# Reshaping a nanobody against an MmcQ/YjbR family protein

The surface this nanobody covers is built mostly from strands and loops, with aromatic side chains lying among lysines and an arginine. It belongs to an MmcQ/YjbR family DNA-binding protein from Anaerolineae.

Target sequence: MFAGGVMIFDDVRQIAMSFPAVEEHVVFGGPTFKVGKRFLASIAKIAPDTLVLKVPDQLEREYFLATKPDIYYMQPHYASFDCLLIRMTPAEAQEVRDLFEQAWRHYAPRRVVAAYDAANPAQKLS

Starting nanobody: QVQLQESGGGLVQAGDSLRLSCAASGRTGNIFAMGWFRQAPGKEREFVAGILWSDGSTHYADFVKGRFTISRDNVKNTVYLQMNSLKPEDTAVYYCAATEEAIPLRRESDVDYWGQGTQVTVSS

Predicted complex (target, then binder):
Amino acid sequence: MFAGGVMIFDDVRQIAMSFPAVEEHVVFGGPTFKVGKRFLASIAKIAPDTLVLKVPDQLEREYFLATKPDIYYMQPHYASFDCLLIRMTPAEAQEVRDLFEQAWRHYAPRRVVAAYDAANPAQKLS
Amino acid sequence: QVQLQESGGGLVQAGDSLRLSCAASGRTGNIFAMGWFRQAPGKEREFVAGILWSDGSTHYADFVKGRFTISRDNVKNTVYLQMNSLKPEDTAVYYCAATEEAIPLRRESDVDYWGQGTQVTVSS
Repeated sequence: MFAGGVMIFDDVRQIAMSFPAVEEHVVFGGPTFKVGKRFLASIAKIAPDTLVLKVPDQLEREYFLATKPDIYYMQPHYASFDCLLIRMTPAEAQEVRDLFEQAWRHYAPRRVVAAYDAANPAQKLS
Repeated sequence: QVQLQESGGGLVQAGDSLRLSCAASGRTGNIFAMGWFRQAPGKEREFVAGILWSDGSTHYADFVKGRFTISRDNVKNTVYLQMNSLKPEDTAVYYCAATEEAIPLRRESDVDYWGQGTQVTVSS
């Protein structure tokens, strides 16, 4: 649910669950999204307005950290985990969705991604 | 493609403390959790402690009862097991474990990578 255009956890859940084979689990009291067995995202335990999202491409992580530090940041605890910390309040939903899709495409089984692309052939028809 | 190397085992007396270390190397960016299992002579390997990379949450077997603490060095991809108030029943080979699966480590089937183990012996 969008609260006056501010991104909240329910918006993140809607984004995550829009991708095939994504599941929400509770891990030590916190919501965690995964595809198959792979971690995609969770809420940061010590910062409940902050999303932990896998961003496997190092150059992409560096880009967002350098250009949008009010939204995207890193802490030493997470530095070896190939992720970004995302402040949900200032975040733009479409940008977060794009990052979620990139993570899902990277971690999901190839046949899950292929089935998704086959079921959504609009780009091939254009 | 992840290698785990334990160190810090040894012979100590009951009541002593010991710190085990486990360094992860290789392609470690997808490690979701690391932890420790142990195997006493003639027994099944059992979970001791785990820590999540995603948020730093820790989890312990009931027998630990606050005597052991798992921690990590965020820069070195290293986990530690601080073992205090050691008892003879803590004598075992201690194994470092890691998983890329988005689950807490609790069972051997959760583990993707094992270390070779380090012996801890606690005498009376």

Every structure and change in binding here comes from computation, not experiment. Residues are numbered sequentially along each chain, without an antibody numbering scheme. Each design applies swaps to the binder of the moment, the reference, which is the best so far and initially the starting nanobody.

## Design 1

Problem: Estimate whether G29R in CDR1, with E100G and E101Y in CDR3, improves, impairs or maintains binding.

Solution: It likely impairs binding severely. In the reference, the binder's G29 backbone hydrogen-bonds to target K54, while E100 and E101 form salt bridges with target R38 and K37. The variant cannot be placed reliably, so its contacts are unknown. Removing both acids plausibly hurts, but the swaps cannot be judged separately.

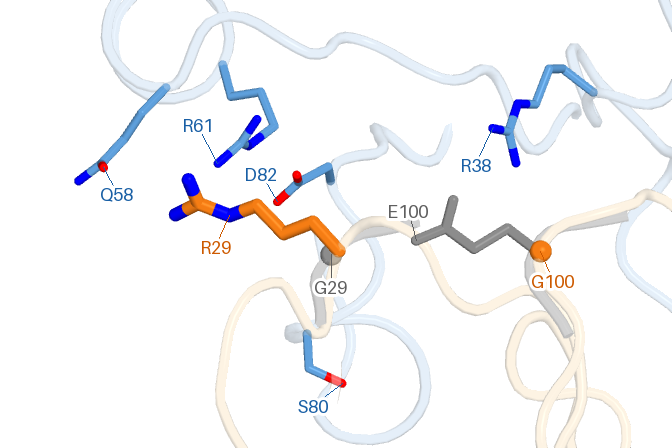
G29R and E100G laid onto the reference pose near target R38, R61 and D82, with old side chains gray, new ones orange and target residues blue. The close-ups each come from a single predicted structure, whose polar contacts are dashed; the discussion ignores those that don't recur across predictions.

## Design 2

Problem: Is G56T in CDR2 tolerated without loss of affinity?

Solution: Yes, and predicted affinity even improves. Glycine offers target H77 a backbone hydrogen bond, whereas threonine rests against it. Added side-chain contact may outweigh the lost bond. G56T joins the reference.

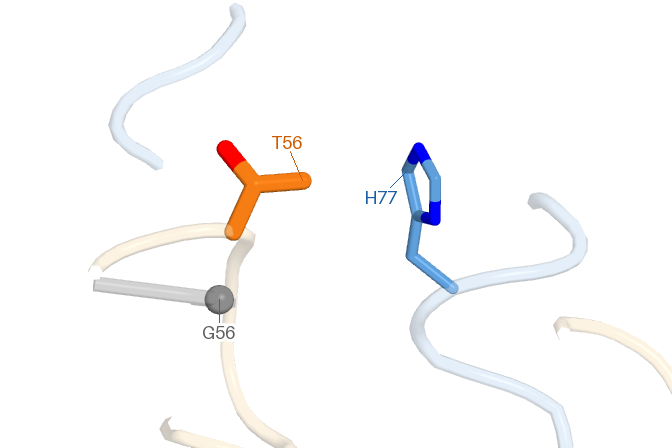
G56T beside target H77.

## Design 3

Problem: Does L52D in CDR2 compromise binding relative to the reference?

Solution: No, it is a predicted improvement. Both side chains lie against target F28, so that contact does not explain the gain. Elsewhere, binder G29 gains a backbone hydrogen bond with target D82, and framework N74 engages target H77, while binder N30 and T56 stop packing against target Y107 and H77, respectively. Aspartate may seat the loops differently. L52D is kept.

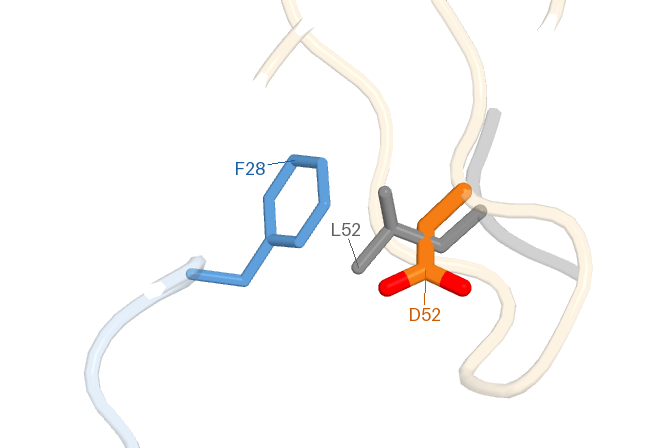
L52D beside target F28.

## Design 4

Problem: Estimate whether P104V in CDR3 improves, impairs or maintains binding.

Solution: It likely maintains binding. Valine covers target F28 as proline does, suggesting that either small nonpolar side chain serves. Binder N30 and W53 gain packing against target Y107 and F39, while binder S57 loses its hydrogen bond to target K45. The reference keeps proline.

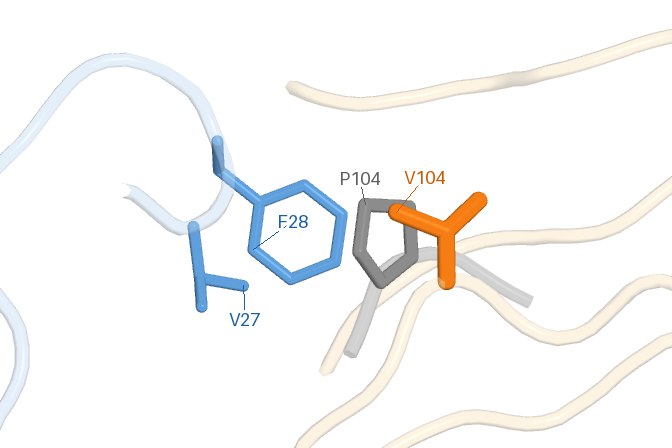
P104V near target V27 and F28.

## Design 5

Problem: Are N30R in CDR1 and A102V in CDR3 tolerated without loss of affinity?

Solution: No, predicted affinity falls sharply. Binder N30 hydrogen-bonds to target K54 and Y107. Arginine gives up those bonds and, although it bonds to target H106, brings positive charge close to target R38. Valine at binder position 102 reaches target V27 and R38 but loses alanine's backbone bond to target K34. Repulsion, crowding or both could be responsible, and neither swap is kept.

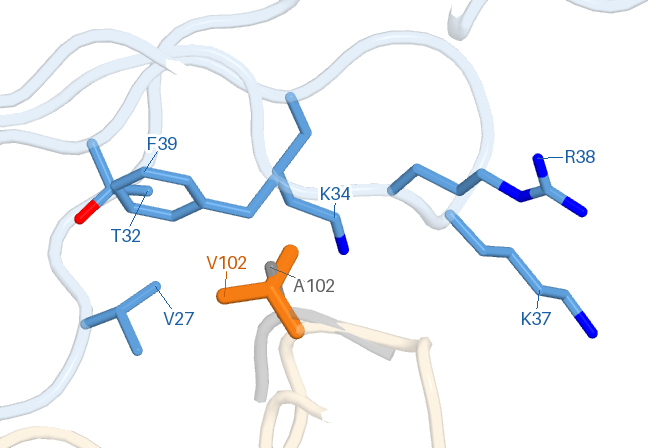
A102V among target V27, K34, K37, R38 and F39.

## Design 6

Problem: Do D52G and D55Y in CDR2 compromise binding relative to the reference?

Solution: Yes, the pair is predicted to weaken it. Glycine leaves little of binder D52's contact with target F28. Tyrosine, replacing an aspartate with no lasting partner, only grazes target H77. Lost packing, a looser loop or the removal of negative charge could each contribute. The reference stands.

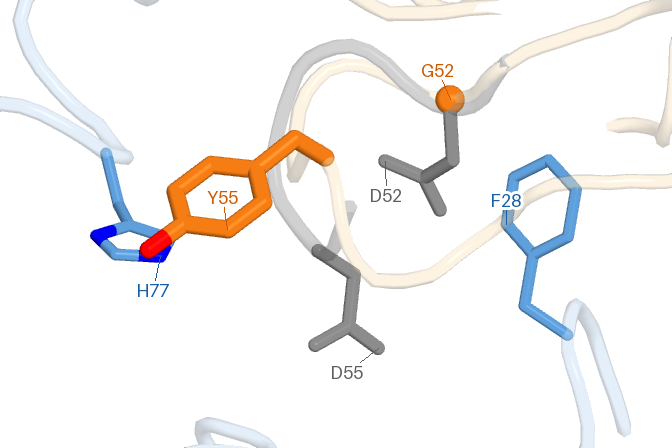
D52G and D55Y near target F28 and H77, with the old binder laid onto the new pose.

## Design 7

Problem: Estimate whether G29R alone improves, impairs or maintains binding.

Solution: It likely impairs binding severely. Arginine makes new contacts, including a salt bridge with target D82 and packing against target Q58 and S80. However, it approaches the positive target R61 and loses glycine's backbone bond to target K54. This CDR1 position may need glycine's small size or backbone freedom. Glycine stays, and since this swap is so costly alone, Design 1 cannot establish the value of the CDR3 acids.

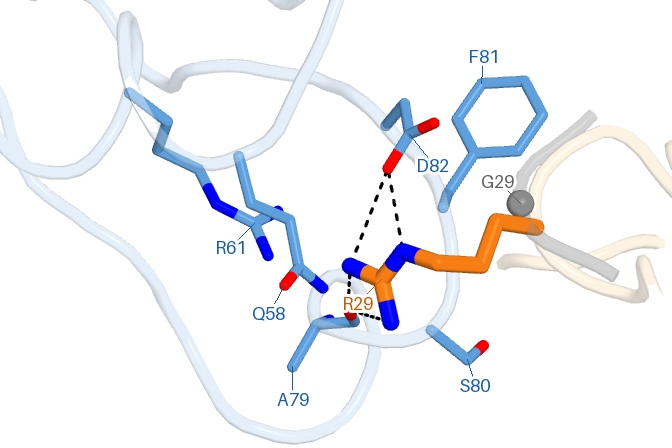
G29R near target Q58, R61, S80 and D82.

## Design 8

Problem: Is I103K in CDR3 tolerated without loss of affinity?

Solution: Yes, predicted affinity is essentially unchanged. Isoleucine only brushes target V27 and K34, and lysine brushes just V27. So peripheral a side chain probably has little to gain or lose. The reference keeps isoleucine.

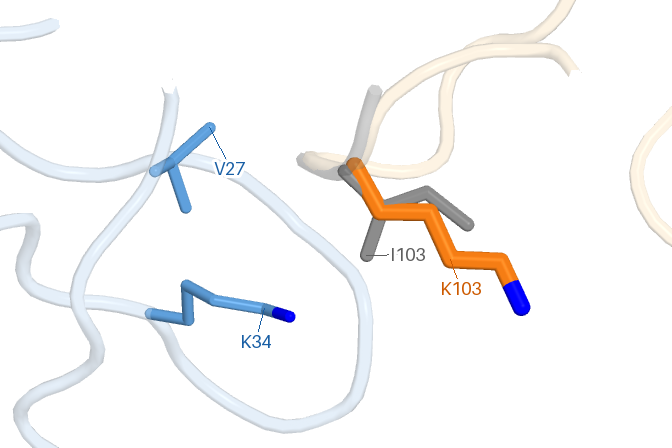
I103K near target V27 and K34.

## Design 9

Problem: Does S54I in CDR2 compromise binding relative to the reference?

Solution: No, it roughly matches the reference in predicted binding. Serine sits against target Y78, while isoleucine meets target F81 and bonds through its backbone to target H77. Binder S57 loses its bond to target K45. The exchanges appear to balance, and serine stays.

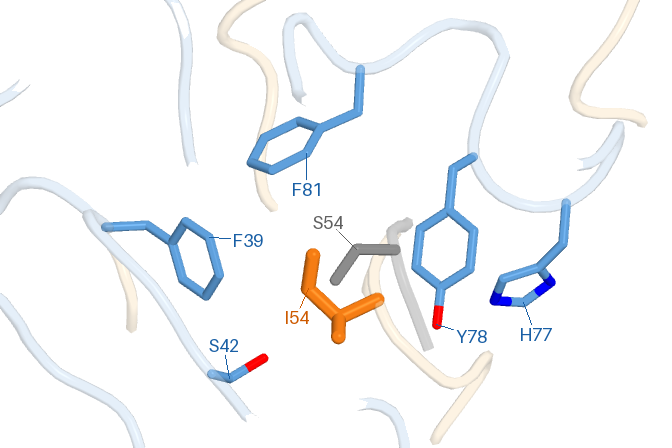
S54I near target H77, Y78 and F81.

## Design 10

Problem: Estimate whether N30I in CDR1, with S54M and S57L in CDR2, improves, impairs or maintains binding.

Solution: It likely impairs binding severely. Isoleucine cannot make binder N30's hydrogen bonds to target K54 and Y107. Leucine retains binder S57's contact with target F28 but not its bond to K45, and methionine still lies against target Y78. Designs 4 and 9 lose the K45 bond without net cost, which makes N30I a suspect, though no swap is isolated. None is kept.

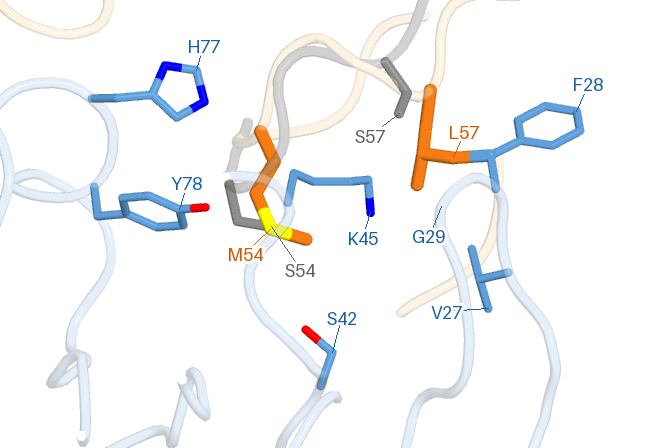
S54M and S57L near target F28, K45, H77 and Y78.

## Design 11

Problem: Are N30D in CDR1 and D55E in CDR2 tolerated without loss of affinity?

Solution: Yes, and predicted affinity even improves. Binder D30 preserves asparagine's hydrogen bond to target Y107 and forms salt bridges with target R38 and K54, which may outweigh its closeness to the negative target D82. The longer E55 reaches target H77 and hydrogen-bonds to it, where aspartate has no stable contact. Either swap could supply the gain, and both join the reference.

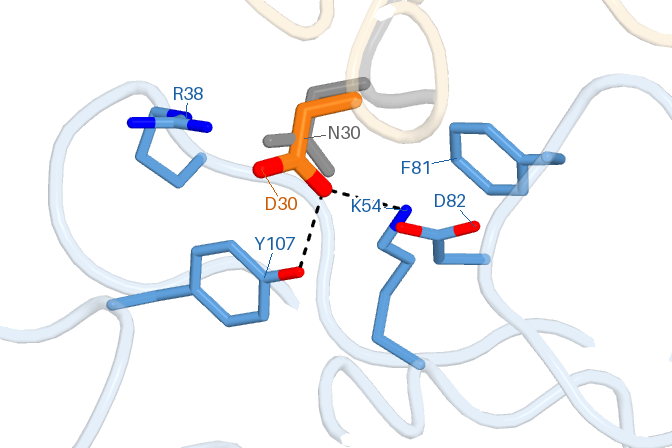
N30D among target R38, K54, D82 and Y107.

## Design 12

Problem: Does S54F in CDR2 compromise binding relative to the reference?

Solution: No, predicted binding is about equal. Phenylalanine keeps the backbone bond that serine now makes to target H77 and nestles against target F39, S42, V52 and Y78. Meanwhile, binder E55 and N74 lose hydrogen bonds to target H77 and S80. As with isoleucine, added bulk seems merely to trade contacts. Serine stays.

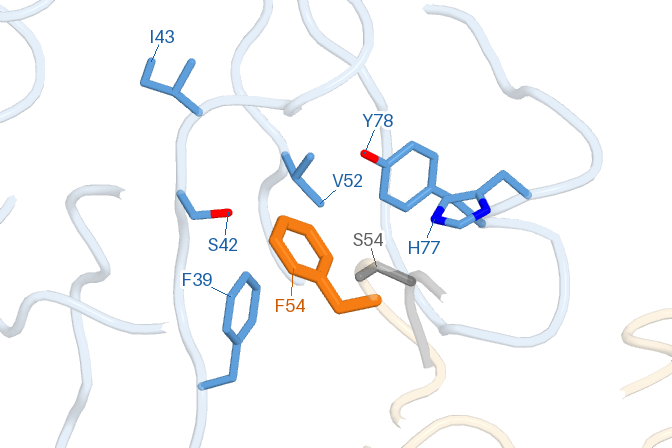
S54F among target F39, S42, V52 and Y78.

## Design 13

Problem: Estimate whether D30L in CDR1, S57P in CDR2 and P104H in CDR3 together improve, impair or maintain binding.

Solution: They likely impair binding severely. Leucine forfeits binder D30's salt bridges with target R38 and K54 and its bond to Y107. Proline withdraws binder position 57 from target F28, while histidine keeps its own F28 contact and bonds to the target V27 backbone. The lost polar network is a plausible cause, though proline could also distort CDR2. The reference stands.

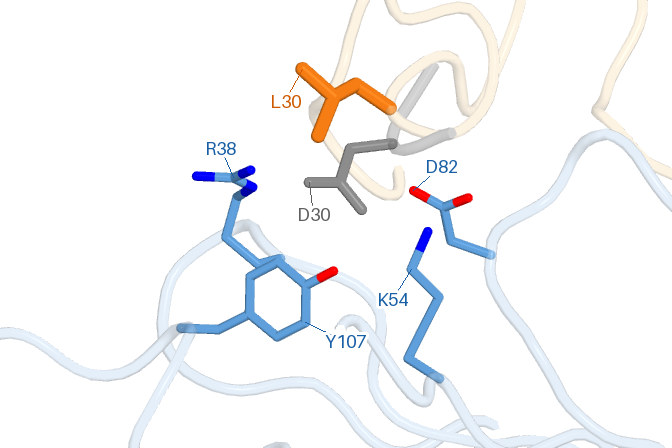
D30L near target R38, K54, D82 and Y107.

## Design 14

Problem: Is D112A in CDR3 tolerated without loss of affinity?

Solution: No, predicted affinity drops. Neither side chain holds a contact with the target, yet binder E55 loses its bond to target H77 and binder T56 leaves target K45. An effect on loop shape or overall charge is possible, but the contacts do not settle it. Aspartate stays.

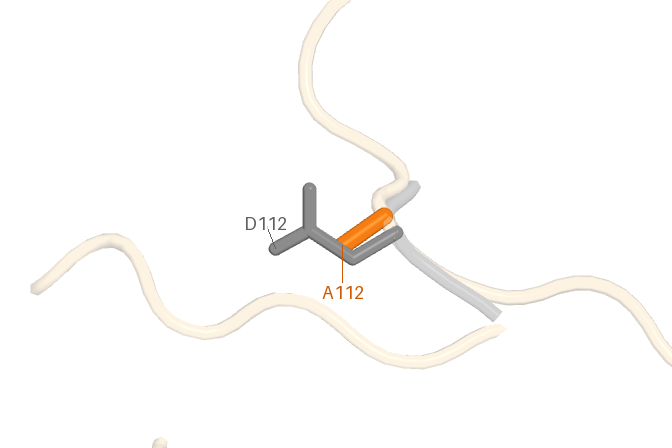
D112A, with no target residue close enough to be drawn.

## Design 15

Problem: Does D52M in CDR2 compromise binding relative to the reference?

Solution: Yes, modelled binding weakens. Methionine meets target F28 just as aspartate does, but binder E55, T56 and N74 lose interactions with target H77, K45 and S80, respectively. Aspartate outperforms both leucine and methionine, suggesting that its charge or short polar shape matters more than hydrophobic bulk. It stays.

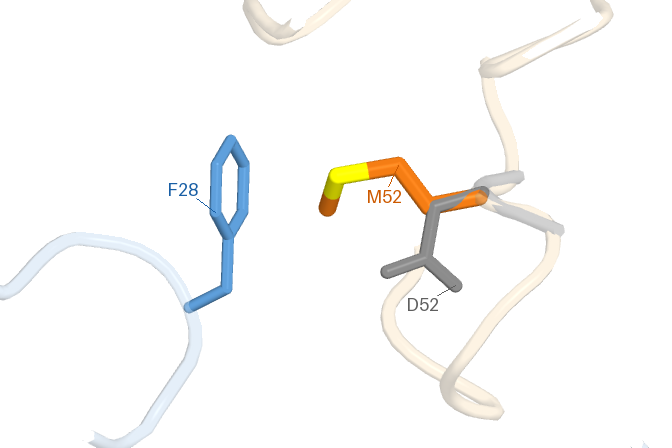
D52M beside target F28.

## Design 16

Problem: Estimate whether A33T in CDR1, with W53R and S57D in CDR2, improves, impairs or maintains binding.

Solution: It likely improves binding. Arginine retains tryptophan's packing against target F39, Y78 and F81, loses that with target V52, and adds a hydrogen bond to target S42. Aspartate keeps serine's contact with target F28 and forms a salt bridge with target K45. Threonine only skims F28, where alanine has no regular contact. Binder F32 gains packing against target V27 and F81, while binder S54 and E55 lose their bonds to target H77. The new polar pairings may explain the gain, but credit belongs to the set, and all are kept.

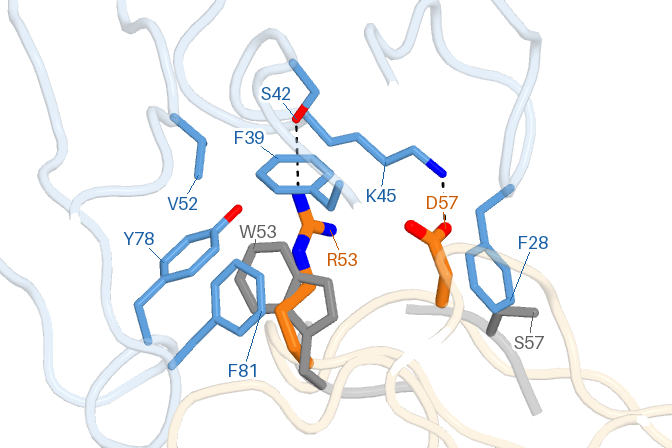
W53R and S57D near target F28, F39, S42, K45, Y78 and F81.

## What this target wants from a binder

Design 16 is the best overall, carrying N30D, A33T, L52D, W53R, D55E, G56T and S57D. Its interface is modelled with confidence, and its predicted binding is far better than the starting nanobody's.

Final nanobody: QVQLQESGGGLVQAGDSLRLSCAASGRTGDIFTMGWFRQAPGKEREFVAGIDRSETDTHYADFVKGRFTISRDNVKNTVYLQMNSLKPEDTAVYYCAATEEAIPLRRESDVDYWGQGTQVTVSS

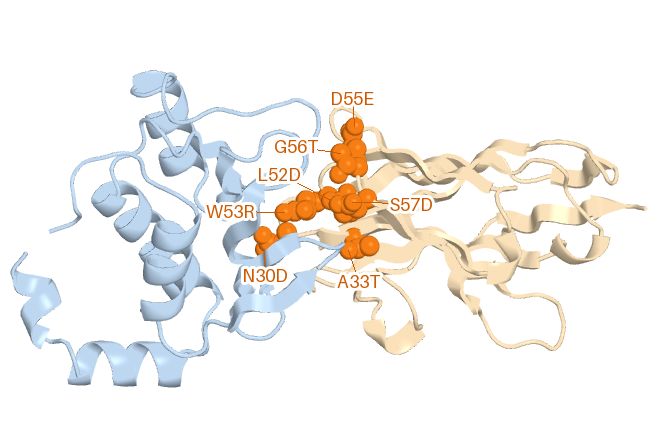
The final complex, with the target pale blue, the binder pale orange and side chains that differ from the start as orange spheres.

The predictions favor acids facing the target's positive residues: binder D30 at R38 and K54, D57 at K45, E100 at R38 and E101 at K37. None of these is tested alone. Binder G29 and A102 add backbone hydrogen bonds, and are best left small.

The target's aromatic residues F28, F39, Y78 and F81 are covered chiefly by binder F32, R53, H59 and P104, with arginine offering both a long packing surface and a polar tip. Binder E55 and framework N74 meet target H77. The predictions also favor threonine over glycine at binder position 56, and aspartate at 52 and 112, for reasons the final contacts do not reveal.

Binder positions 54, 103 and 104 accept the single swaps tried, without predicted gain. The models argue against arginine at 29, hydrophobic replacements at 52 and, with less certainty because other swaps accompany them, positive or hydrophobic side chains at 30.